Researcher: The target is a winged helix-turn-helix domain-containing protein from Enterobacteriaceae.

Target sequence: MAFPSYKEIEIPLLLEIYNRGGEVSSSSCYKPLGKIFGLTHTEMTILLPDDTNRPQWNNMVQWARKKLVDYKYLHNAKESGLGIWKLTPDGIKKAESLSTRLNIDYPDDVPETFESPRII

Starting nanobody, numbered sequentially along the chain: QVQLVESGGGVVQPGRSLRLSCAASGSIGIIVSMGWYRQAPGKQRELVASIISFTDEINYADSVKGRFTISRDNSKNTMYLQMNSLKPEDTAVYYCYANILRRTRSGRFRANDYWGQGTQVTVSS

Backbone model:
């Protein structure tokens, strides 16, 4: 399955942090976010093609985090501490606004409707 | 569930215009992204245009910049692709798509891709 773009990860990341109380360690986000998009463990361990030995998935999540900092929805590392991702007051307000639009009656195992992949 | 329905395809002469529509219906969570892909015979499906809902950022394939315009009507859960100055190379099946975030009963989130059935656009003399 193809990875989402980092721009598609921004809302799920914001809401994941909000759902966990507004502050998380960065390392605790990669696996839950991958599961949101239906990524397997194997897919989440695929490395970048460069020499950094970094998972591609983690890199994409970090770009989404960077954008949320740029938008002032997350604190930067100076403000929240290295490896700590924390919502700003504006981030909390944005997450609350988005949360009111989500329905809660979907089963956990509702099948993905997938007639055609993004890439054939 | 969520359904995407395209309309507006057809056969037109080069240089003419078409407007595609994609209406989303059903129990919709948060649309994370939406847009249009196309696939010509024997070719891979390619992105044409997209909107990222969080920022309203719009992206176009280089081959359509300046000719195609993506837009949406939030009140109708509908997006449009205005295709001007059509070329034979634009001949393809056009698919709308959306990535939609929904909450499960356990309180987790799930993000899924949804695709329309496709609409044929043919540009020929």

Modeller: All structures and binding effects here are computed predictions, not measurements.

Researcher: Is the F109M mutant better, worse or the same as our first reference, the starting nanobody?

Modeller: Better, by prediction, and it becomes the reference. Like phenylalanine, this CDR3 methionine rests against target Leu15, Ile36 and Leu102, but it trades Asn19 for Glu16. Binder Leu101 also reaches target Leu102. A flexible hydrophobic chain may fit between these helices more easily than a rigid ring.

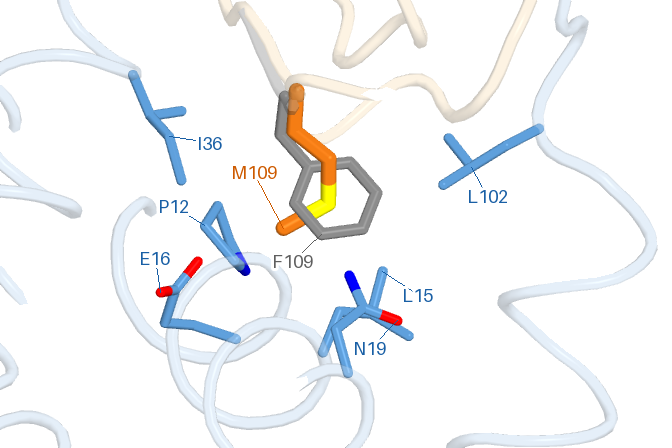
F109M, with the old side chain gray, the new one orange and target residues, including Leu15, Ile36 and Leu102, blue. Here and below, any dashes link polar atoms that lie close in one sampled model; the description keeps to bonds found in a majority of the models.

Researcher: Does L101I gain or lose affinity?

Modeller: It loses predicted affinity, so leucine stays. Isoleucine keeps target Pro12 and Leu102 and adds Ile11, but the binder shifts, forming some new contacts while its Arg102 leaves target Tyr106. Branching nearer the backbone may sit awkwardly here.

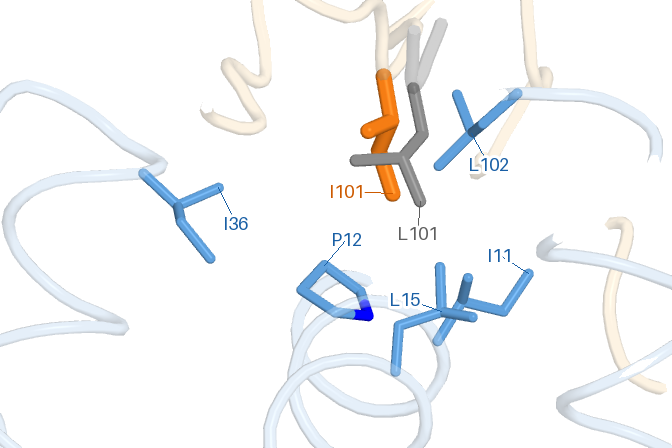
L101I beside target Ile11, Pro12 and Leu102.

Researcher: In what direction, if any, would F54L+N99R move binding?

Modeller: Upward in the model, and both edits carry forward. In CDR2, Leu54 keeps target Glu10, Ile11, Tyr71 and Tyr73 but gives up Leu14, Leu68 and Lys94. In CDR3, Asn99 only grazes target Glu8 and Phe37, whereas the longer, positive arginine forms a salt bridge with Glu8 and leans on Phe37. The binder also repositions, and neither edit can be credited alone.

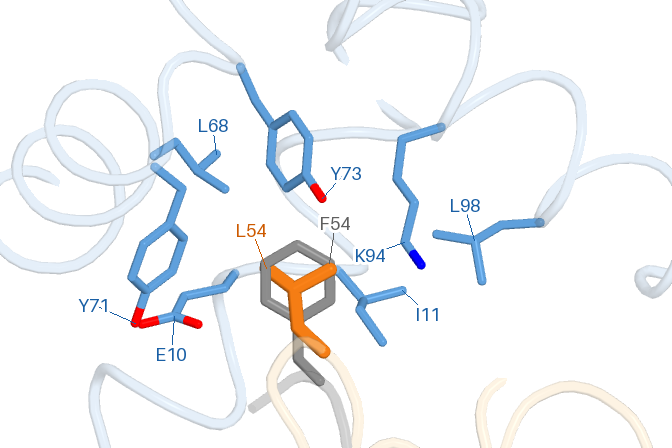
F54L among target Glu10, Ile11, Tyr71 and Tyr73.

Researcher: Suppose L54S+M109H were introduced. What would happen?

Modeller: Predicted binding weakens sharply, so both are dropped. Binder Ser54 hydrogen-bonds to target Glu10 and the Lys7 backbone but abandons Tyr71 and Tyr73. Binder His109 keeps target Leu15 and Ile36, losing Glu16 and Leu102. Polar side chains probably cover these hydrophobic patches poorly, though either edit could dominate the loss.

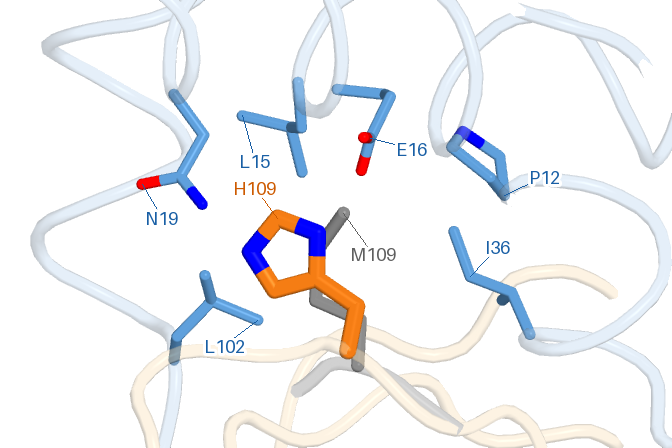
M109H near target Leu15, Glu16, Ile36 and Leu102.

Researcher: Does S106R weaken or strengthen the association?

Modeller: Neither, as modelled, and the reference stands. This CDR3 position has no stable hold on the target as serine or arginine, so the added charge apparently finds no partner.

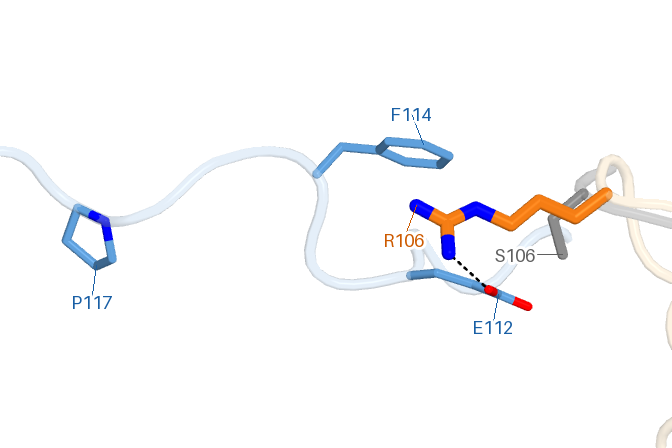
S106R with target Glu112, Phe114 and Pro117.

Researcher: Is R99I better, worse or the same?

Modeller: About the same in predicted binding, so arginine stays. Isoleucine touches target Glu8 but loses the salt bridge and Phe37. The binder moves, and its Asn59 gains a hydrogen bond to target Lys7. The bridge seems dispensable, perhaps because other contacts compensate.

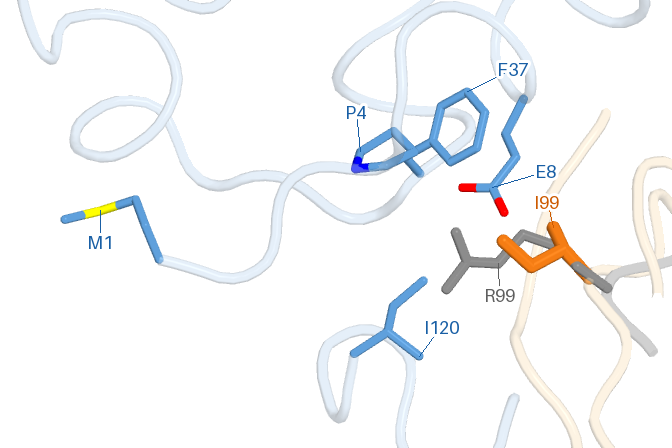
R99I beside target Glu8 and Phe37.

Researcher: Does the N112E mutant gain or lose affinity?

Modeller: Neither; computed affinity is roughly conserved, and the edit is left out. CDR3 Asn112 only brushes target Asp109, and glutamate makes no lasting contact, so little appears to be at stake.

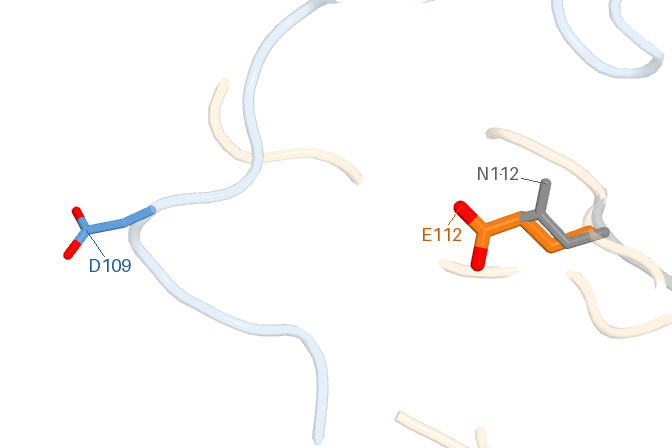
N112E with target Asp109.

Researcher: Which way, if any, would N59F move binding?

Modeller: It is predicted to stay put, and the reference holds. Neither side chain at this CDR2 position engages the target consistently, so the ring presumably has nothing to cover.

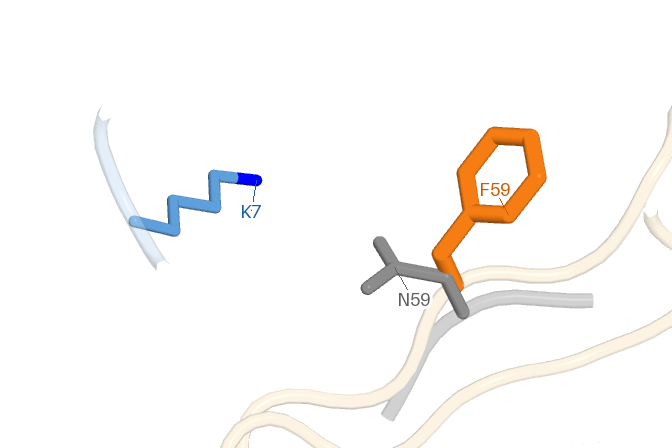
N59F with target Lys7.

Researcher: Suppose the binder carried V32I+R103W. What would follow?

Modeller: Little change is expected, and neither is kept. In CDR1, Ile32 adds target Phe37 to valine's contacts with Ile11 and Pro12. In CDR3, Trp103 lies against target Asn19, Leu102 and Asn103, which arginine merely skims. Binder Ser27 loses target Tyr106, but the contacts don't clearly explain why the extra packing brings no benefit.

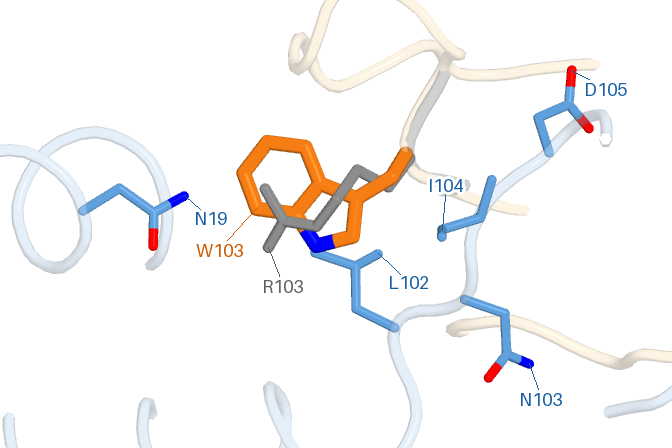
R103W beside target Asn19, Leu102 and Asn103.

Researcher: Does V32L+R102Y weaken or strengthen the association?

Modeller: It strengthens the modelled association and becomes the reference. Binder Leu32 keeps target Ile11 and Pro12 and adds Phe37. Binder Tyr102 settles against the target loop at Ile104 and Tyr106, where arginine makes only glancing contact. Binder Arg103 and Arg105 gain backbone-to-backbone hydrogen bonds with target Tyr106, and binder Ser106 bonds to target Asp108. The ring may help align the two loops, although the edits' contributions aren't separated.

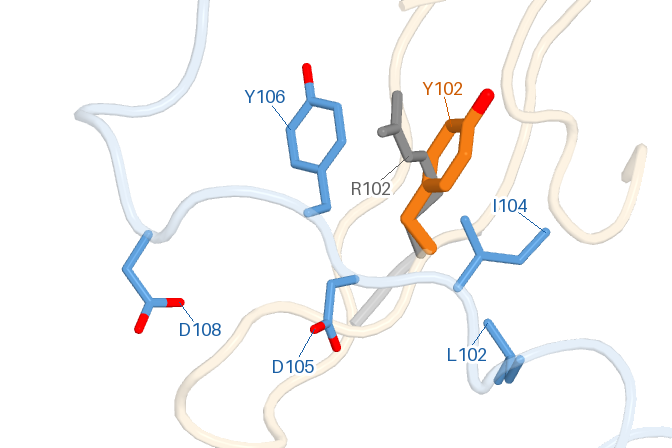
R102Y beside target Ile104, Tyr106 and Asp108.

Researcher: Is L54V+T55S better, worse or the same?

Modeller: Worse, by prediction, so the reference remains. Binder Val54 holds target Ile11 and Tyr71 but loses Tyr73 and Lys94. Binder Ser55, lacking threonine's methyl group, hardly reaches target Tyr71. Together, the smaller side chains probably leave this aromatic patch underfilled.

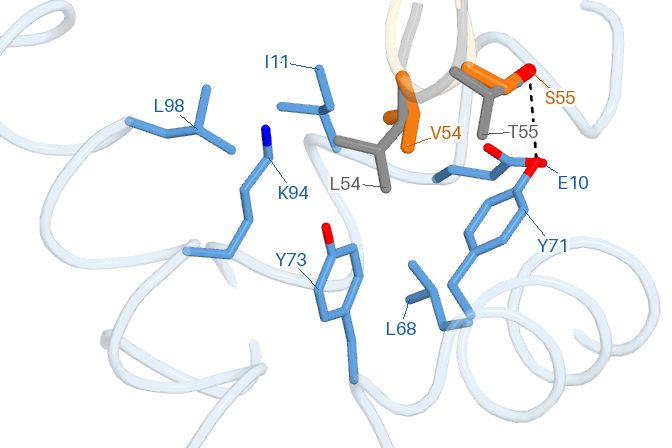
L54V+T55S near target Ile11, Tyr71, Tyr73 and Lys94.

Researcher: Does S50I+Y97L gain or lose affinity?

Modeller: Predicted affinity is about level, and neither edit is retained. Binder position 50 has no regular target partner either way, and leucine at 97 removes only tyrosine's faint touch on target Glu8. Both seem peripheral.

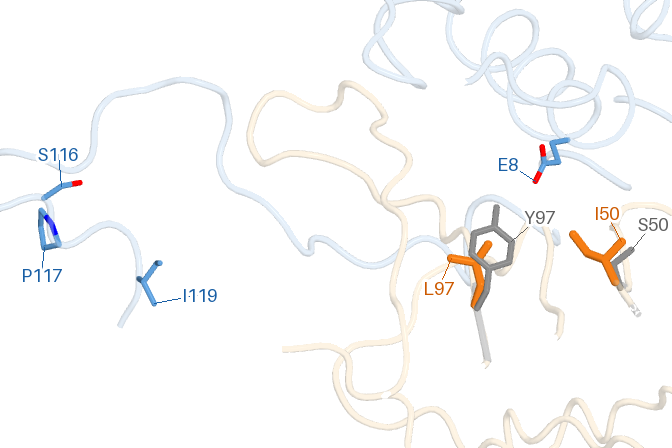
S50I+Y97L with target Glu8, Pro117 and Ile119.

Researcher: In what direction would S106D move binding?

Modeller: No appreciable direction in the model, so serine stays. Aspartate loses the hydrogen bonds that serine now makes to target Asp108, plausibly through charge repulsion. Binder Arg105 exchanges its backbone bond with target Tyr106 for a salt bridge to that same Asp108, which may offset the loss.

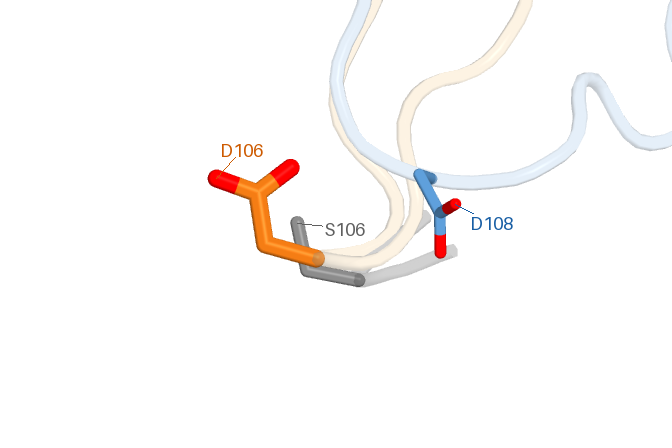
S106D with target Asp108.

Researcher: Suppose I30E+R110V were introduced. How would binding respond?

Modeller: The prediction is little change, and the reference stands. In CDR1, Glu30 keeps target Ile11 and Leu98, loses Leu102 and forms a salt bridge with Arg101. Binder Val110 loses arginine's hydrogen bond to the target Lys35 backbone and instead meets the target's own Val110 and Phe114. The binder shifts, and gains and losses appear to balance.

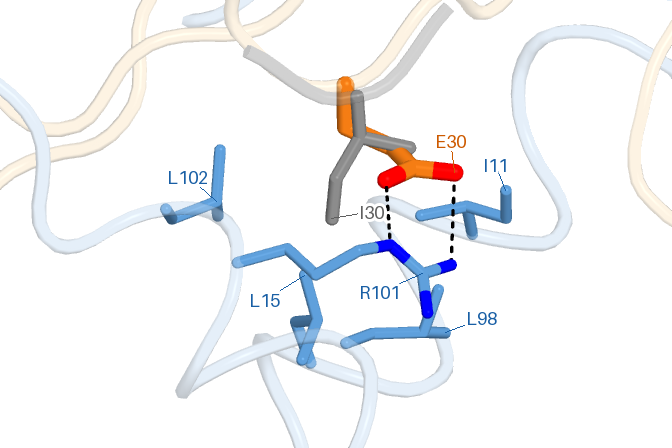
I30E among target Ile11, Leu98, Arg101 and Leu102.

Researcher: Does L32K weaken or strengthen the association?

Modeller: It greatly weakens the predicted association, so leucine stays. Leucine nestles against target Ile11, Pro12 and Phe37, whereas lysine only grazes Lys7, Glu8 and Ile11. Binder Ile30 also loses its packing against target Ile11, and binder Ser33 and Arg99 lose theirs against target Glu8. Burying a charge in this nonpolar spot is probably costly enough to unsettle the neighbours.

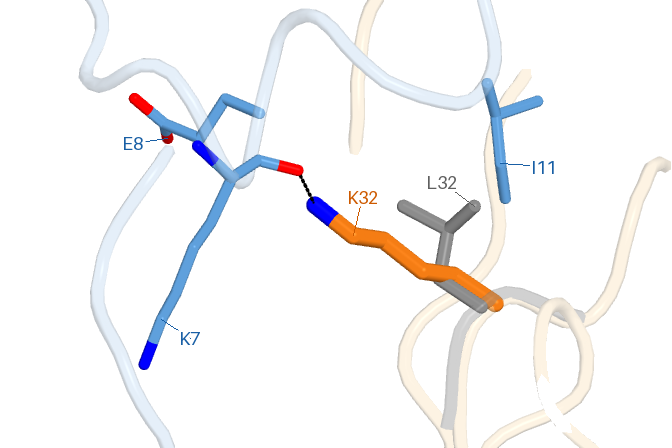
L32K, with the old binder laid onto the new pose, near target Lys7, Glu8 and Ile11.

Researcher: Is the G29Y+I52H mutant better, worse or the same?

Modeller: Worse, as computed, and neither edit is kept. Binder Tyr29 loses glycine's backbone hydrogen bond to target Arg101, and binder His52 keeps target Lys7 but loses Glu8. The binder moves, and parts of CDR3 let go of target Leu102 and Asp108. Either ring may be hard to accommodate.

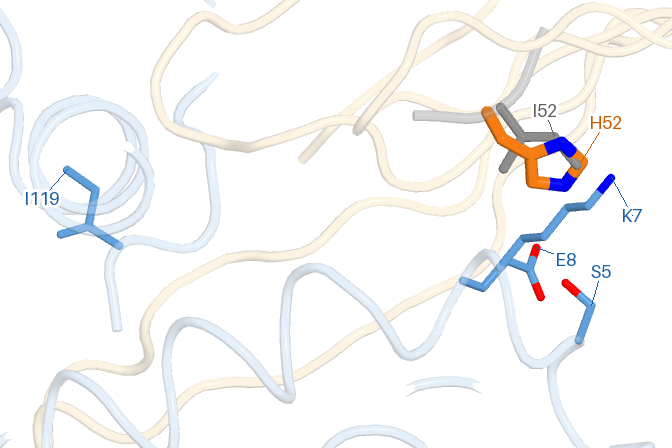
I52H beside target Lys7 and Glu8.

Researcher: Does L101W+Y102L gain or lose affinity?

Modeller: It loses a great deal of predicted affinity and is set aside. Binder Trp101 keeps target Pro12 and adds Ile11, Leu15 and Ile36, but leaves target Leu102. The binder's new Leu102 retains target Tyr106 without Ile104. The binder shifts, and its Arg99 parts from target Phe37. Tryptophan may act as a wedge, the missing tyrosine may matter, or both.

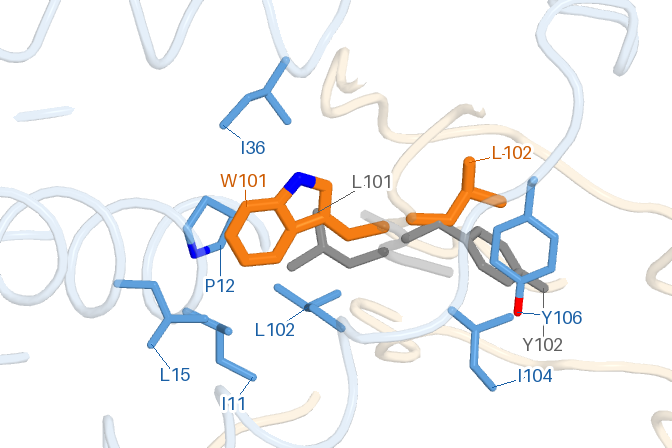
L101W+Y102L among target Pro12, Leu15, Ile36, Ile104 and Tyr106.

Researcher: Which design is best overall?

Modeller: The one carrying V32L+F54L+N99R+R102Y+F109M. It is predicted to bind far better than the start, with a confidently modelled interface.

Final sequence: QVQLVESGGGVVQPGRSLRLSCAASGSIGIILSMGWYRQAPGKQRELVASIISLTDEINYADSVKGRFTISRDNSKNTMYLQMNSLKPEDTAVYYCYARILYRTRSGRMRANDYWGQGTQVTVSS

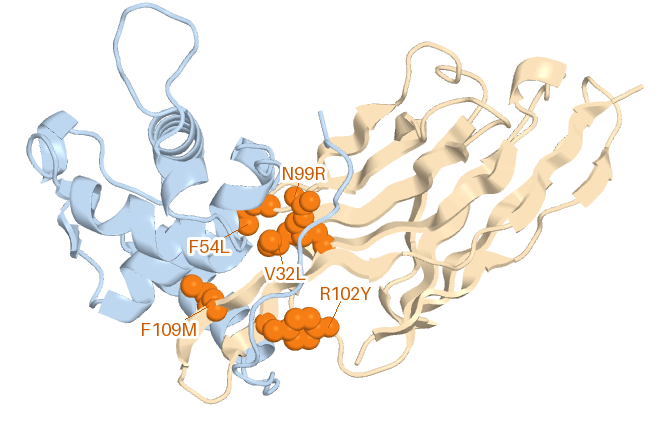
The final complex, with the target pale blue, the binder pale orange and side chains that differ from the start as orange spheres.

Researcher: What does this target want from a binder?

Modeller: The predictions favor medium-sized hydrophobic side chains against its helices: binder Leu32 on target Ile11, Pro12 and Phe37; binder Leu54 and Thr55 around target Tyr71; binder Leu101 on target Pro12 and Leu102; and binder Met109 on target Leu15, Ile36 and Leu102. They also favor binder Tyr102 against target Ile104 and Tyr106, with CDR3 backbone bonds alongside. The evidence for binder positions 54, 55 and 102 comes only from paired edits.

Polar contacts border this core. Binder Ser33 and Arg99 engage target Glu8, though the arginine is replaceable, and binder Glu57 pairs with target Lys7. Charge appears tolerable at binder positions 30 and 106.

The predictions argue against lysine at binder position 32 and isoleucine at 101. They also disfavor the combinations that make 54 and 109 polar, shrink 54 and 55, put rings at 29 and 52, or enlarge 101 while removing the ring at 102. Fit seems to matter more than added contact.